Researcher: The target is a DUF1653 domain-containing protein: MREIKIGGKYKHYKGNLYEVIMVARDSDNPKRELVVYRGLYDSPEFGKNPVWVRSKEDFLAKVTEDGKTFFKFEEVMRKTE

The starting antibody Fv, with heavy (HC) and light (LC) chains each numbered sequentially, is: VH: EVQLVESGGGLIQPGGSLRLSCAASGFTFSSYTMSWVRQAPGKGLEWVSVINSGGSTYYADSVKGRFTISRDNSKNTLYLQMSSLRAEDTAVYYCARLLGLGLEYWGQGTMVTVSS VL: DIQMTQSPFTLSASVGDRVTITCRASQSINKFLNWYQQKPGKAPKLLIYAATNLDSGVPSRFSGSESGTDFTLTISSLQPEDFATYYCQQDLDNWLTFGQGTKVEIK

Modeller: Every structure and every effect of a substitution here is a computed prediction, not a measurement.

Researcher: True or false: HC S56T with HC L98D strengthens predicted binding.

Modeller: False; predicted binding weakens, and neither substitution stays. HC S56 only grazes target L40, Y41 and D42, and HC L98 lies loosely by target K11 and Y13 to G15. The variant has no reliable pose, and these faint contacts don't explain the loss.

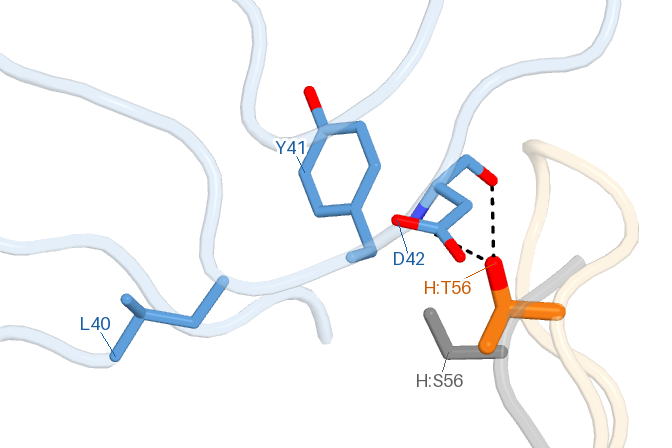
HC S56T beside target L40, Y41 and D42, with the old side chain gray, the new orange and the target blue. Dashes in these pictures mark polar contacts in a single prediction; a bond that most other predictions lack is treated as absent in the text.

Researcher: How would you classify the effect of HC Y32F and G54N with LC D55Y and N94F?

Modeller: Predicted binding decreases, so all are dropped. HC Y32 hydrogen-bonds to target E65, LC D55 pairs with target K68, and LC N94 bonds to the target G15 backbone. Losing these polar groups may explain the uncertain docking, though HC G54N could contribute.

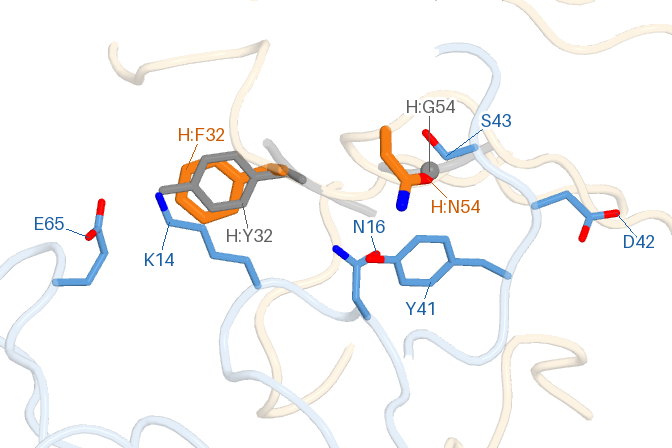
HC G54N and Y32F with target K14, N16, Y41, D42, S43 and E65.

Researcher: Would HC G54E with LC S56N and L92E boost affinity?

Modeller: Yes, predicted affinity rises, making this the best design so far. In CDR-H2, HC E54 lies against target Y41 and hydrogen-bonds to S43, which glycine hardly reached. LC N56 gains a bond to the target D66 backbone. LC E92 keeps leucine's contact with target V76 and bonds to the M77 backbone. The added hydrogen bonds plausibly help, but none can be credited alone.

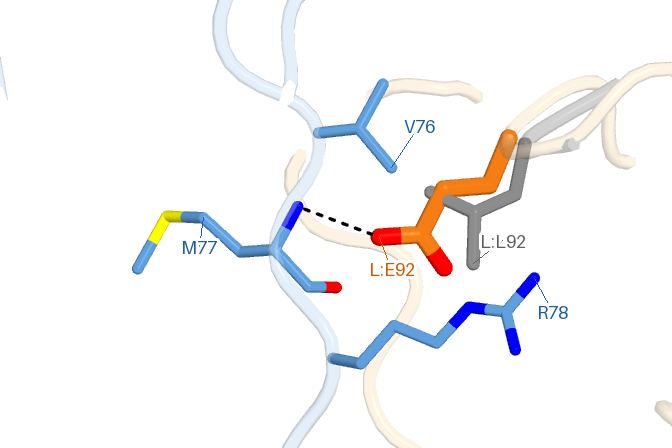
LC L92E with target V76, M77 and R78.

Researcher: Is binding worse after HC S31D and T33H with LC Y49Q?

Modeller: Yes, it is predicted to be far worse, with no dependable pose, so none is kept. HC T33 bonds to the target K14 backbone, where histidine may fit poorly. Glutamine also removes the LC Y49 ring resting on target K68 and F70.

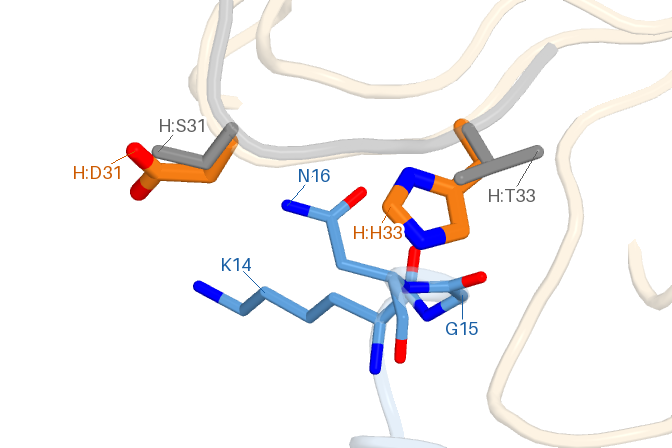
HC T33H and S31D, overlaid on the earlier pose, with target K14, G15 and N16.

Researcher: Can HC Y32V with HC L99V out-bind the best design so far?

Modeller: No, it falls far short in the prediction and is discarded. HC L99, in CDR-H3, nestles among target Y13, E65, D66 and F70, while HC Y32 contacts K14 and E65. The shorter valines may reach neither patch, and no convincing complex emerges.

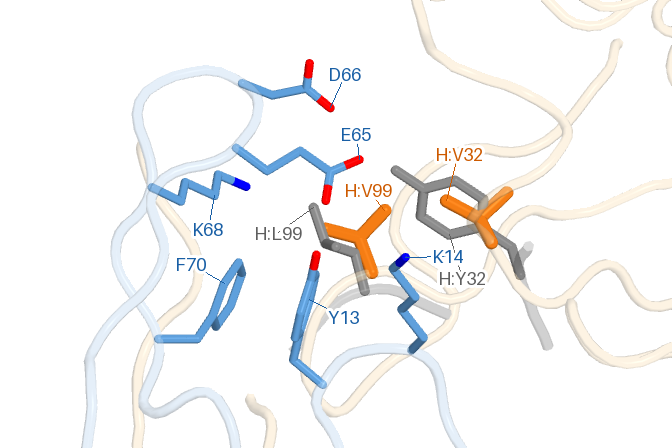
HC L99V and Y32V with target Y13, K14, E65, D66, K68 and F70.

Researcher: True or false: LC Y49K with LC D93Q strengthens binding.

Modeller: False; modelled binding is much weaker, the pose is uncertain, and both are dropped. Lysine would put a positive charge beside target K68 in place of an aromatic ring. Glutamine gives up the LC D93 salt bridge to target R78. Either could matter.

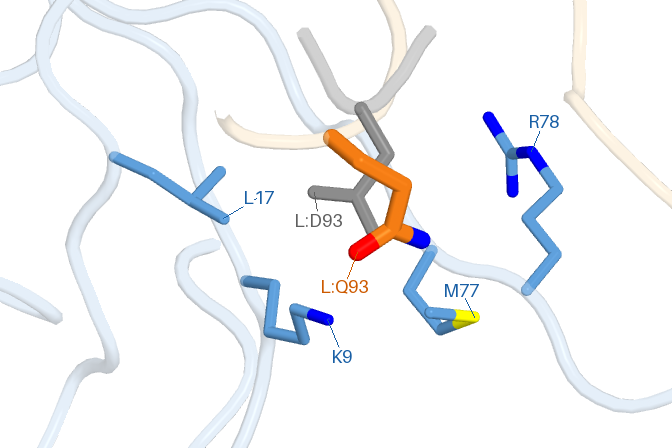
LC D93Q with target K9, L17, M77 and R78.

Researcher: Does HC L101R increase binding, decrease it or leave it unchanged?

Modeller: Predicted binding increases, and the arginine is kept. Leucine barely reaches target E74, whereas HC R101 lies against both E74 and K11. Its reach toward the acidic residue seems to outweigh the like charge of K11. HC S53 and LC D93 also gain backbone hydrogen bonds, while LC K31 and F32 lose some packing.

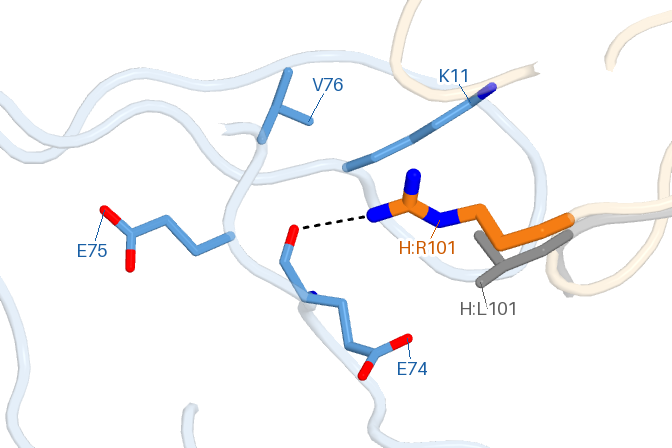
HC L101R with target K11, E74, E75 and V76.

Researcher: Would LC K31L with LC D91S raise affinity?

Modeller: No, predicted affinity falls sharply, so neither stays. LC K31 forms a salt bridge with target E74, but leucine makes no lasting contact. LC S91 retains the backbone bond to target K11 while losing the charge beside it. Both losses of charge may hurt, and several contacts elsewhere also disappear.

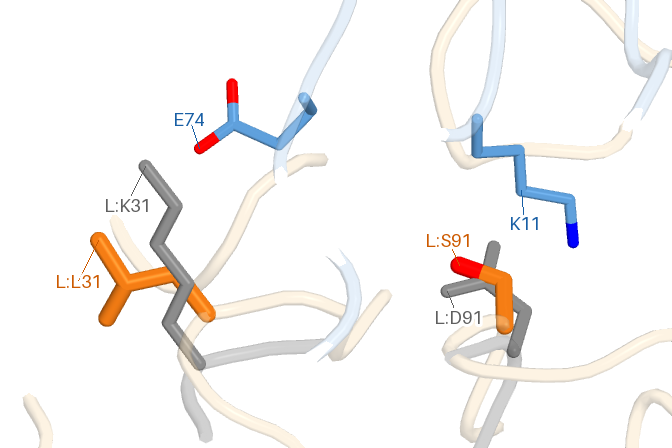
LC K31L and D91S with target K11 and E74.

Researcher: Does the antibody bind worse with HC S53T and LC D93H?

Modeller: Yes, far worse by prediction, and both are rejected. HC S53 hydrogen-bonds to target N16, where an extra methyl might interfere. LC H93 lacks aspartate's negative charge for target R78. Without a trustworthy pose, the cause stays open.

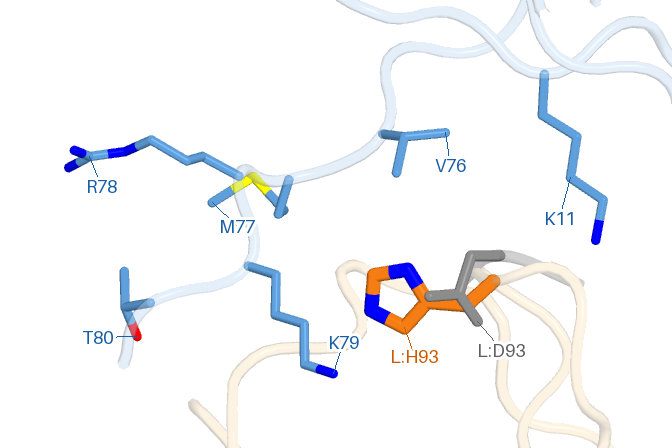
LC D93H with target K11, V76, M77, R78, K79 and T80.

Researcher: Can HC L99M and G100F with LC N30M and D93G beat the best design so far?

Modeller: No, the predicted result is much poorer, with no settled pose, and all are dropped. HC G100 bonds backbone to backbone with target Y13, a close approach that phenylalanine could obstruct. The HC L99 packing is also altered, and the LC D93 salt bridge removed.

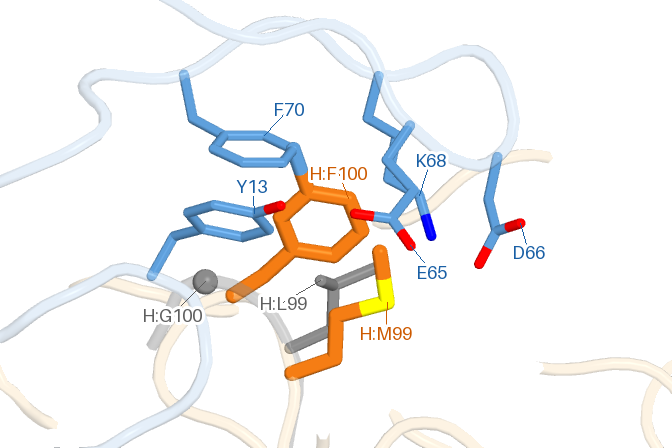
HC L99M and G100F with target Y13, E65, D66, K68 and F70.

Researcher: True or false: HC S53W, S56D and Y105F with LC N94D strengthen binding.

Modeller: False; computed binding is far weaker, docking is unreliable, and none stays. Tryptophan may crowd target N16, where HC S53 bonds. HC D56 brings a negative charge near target Y41 and its acidic neighbour D42, and LC D94 puts one by hydrophobic target L17.

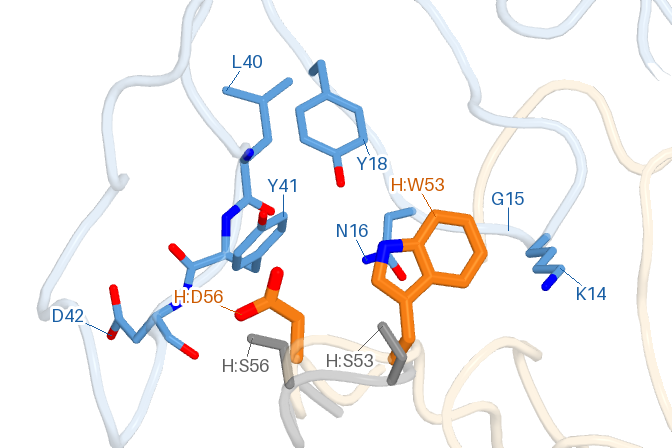
HC S53W and S56D, overlaid on the earlier pose, with target K14, G15, N16, Y18, L40, Y41 and D42.

Researcher: How do you classify HC L99V with LC Q27G and D55N?

Modeller: As a large predicted decrease, so they are set aside. Valine again shortens the HC side chain facing target Y13 and F70, and neutral LC N55 cannot form the salt bridge to target K68. No clear pose tells these effects apart.

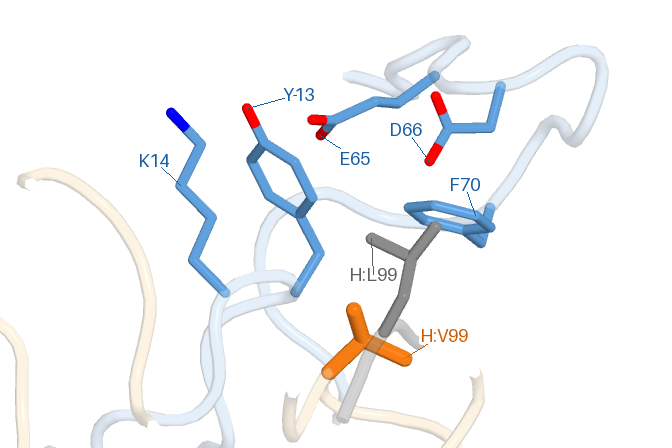
HC L99V with target Y13, K14, E65, D66 and F70.

Researcher: Would HC R97Q with LC Q27N and N56Y boost affinity?

Modeller: No, expected affinity drops steeply, the placement is uncertain, and none is retained. Losing the salt bridge from HC R97 to target D66 is a plausible cause. Both LC positions make only glancing contact here, though a bulky tyrosine could also interfere.

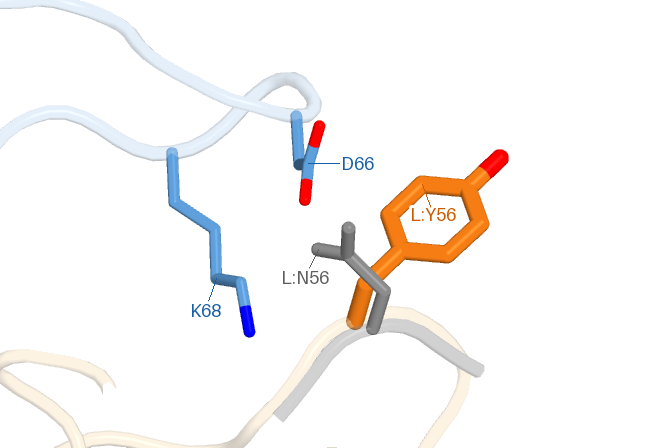
LC N56Y, overlaid on the earlier pose, with target D66 and K68.

Researcher: Is binding worse after LC N30S and F32V?

Modeller: No, it is predicted to be better, and both carry forward. In CDR-L1, LC S30 remains marginal near target M77, and LC V32 only brushes target E74, which phenylalanine pressed against. These contacts don't explain the gain. Smaller side chains may let the interface resettle: HC R101 gains a bond to the target E75 backbone, although other contacts are lost.

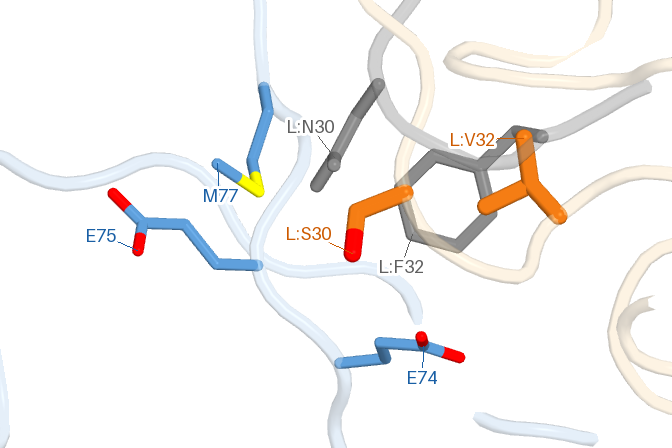
LC N30S and F32V with target E74, E75 and M77.

Researcher: Can HC S56K with LC V32F, N56S and D93W out-bind the best design so far?

Modeller: Yes, it is predicted to, and all carry forward. LC D93, by now only loosely engaged, gives way to a tryptophan spanning target K9, L17, L40, V76, R78, T80 and E81. HC K56 reaches further than serine, lying on target Y41 and pairing with E81. The reversions restore LC F32 against target E74 and give up the LC N56 hydrogen bond. The broad ring and new salt bridge are likely contributors, but neither is isolated.

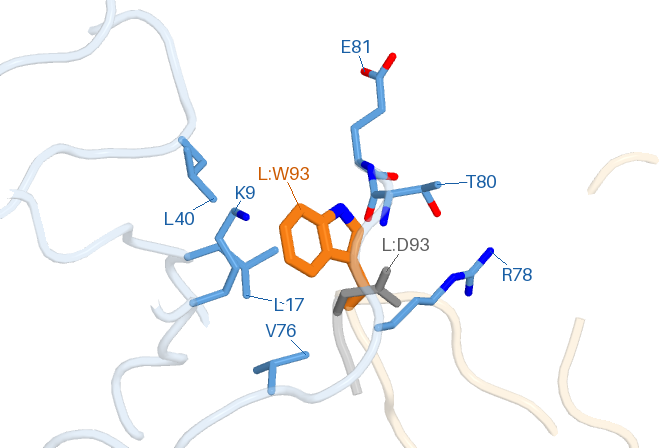
LC D93W with target K9, L17, L40, V76, R78, T80 and E81.

Researcher: True or false: HC S31H and L99T with LC W95F strengthen binding.

Modeller: False; predicted binding is far weaker, with no credible pose, and all are dropped. HC T99 is shorter and more polar than the leucine against target Y13 and F70. LC F95 shrinks the ring touching target R78, while HC S31 scarcely meets target K14.

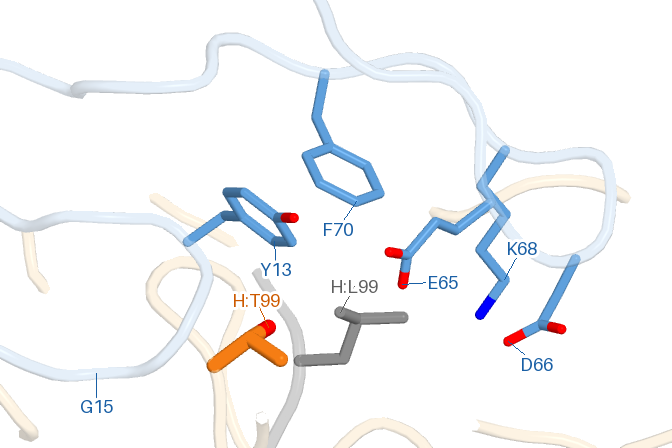
HC L99T with target Y13, G15, E65, D66, K68 and F70.

Researcher: Which design is best overall?

Modeller: The one carrying HC G54E, S56K and L101R with LC N30S, L92E and D93W. It has a confidently modelled interface and is predicted to bind far better than the start: VH: EVQLVESGGGLIQPGGSLRLSCAASGFTFSSYTMSWVRQAPGKGLEWVSVINSEGKTYYADSVKGRFTISRDNSKNTLYLQMSSLRAEDTAVYYCARLLGRGLEYWGQGTMVTVSS VL: DIQMTQSPFTLSASVGDRVTITCRASQSISKFLNWYQQKPGKAPKLLIYAATNLDSGVPSRFSGSESGTDFTLTISSLQPEDFATYYCQQDEWNWLTFGQGTKVEIK

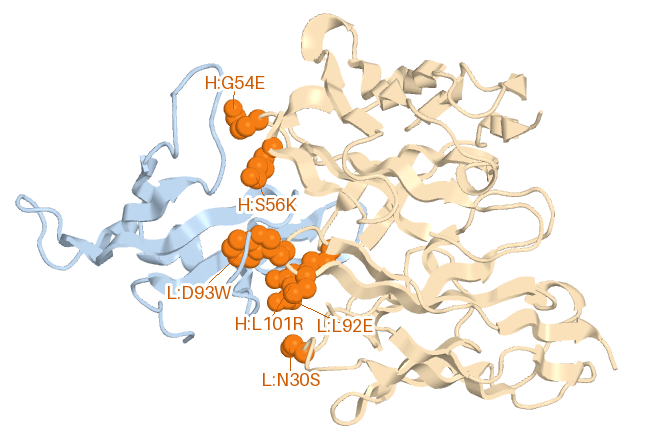
The final complex, with the target pale blue, the binder pale orange and side chains differing from the start as orange spheres.

Researcher: What does this target want from a binder?

Modeller: The predictions favor close backbone pairing with target Y13 and K14 through HC G100 and T33, and a small polar HC S53 at target N16. They favor hydrophobic or aromatic packing from HC L99 and LC Y49 around target F70, HC Y32 bonding to target E65, and a broad LC W93 over target L17, L40 and V76.

They also favor matched charges: HC R97 with target D66, HC K56 with target E81, LC D55 and HC E104 with target K68, and LC D91 with target K11. Long polar side chains suit HC 54, HC 101 and LC 92, reaching target S43 and the E75 and M77 backbones.

They argue against replacing HC L99 or LC Y49, adding bulk at HC 33, 53 or 100, and neutralizing the charges facing target D66 and K68. Those cautions come from combined substitutions, so each is an inference.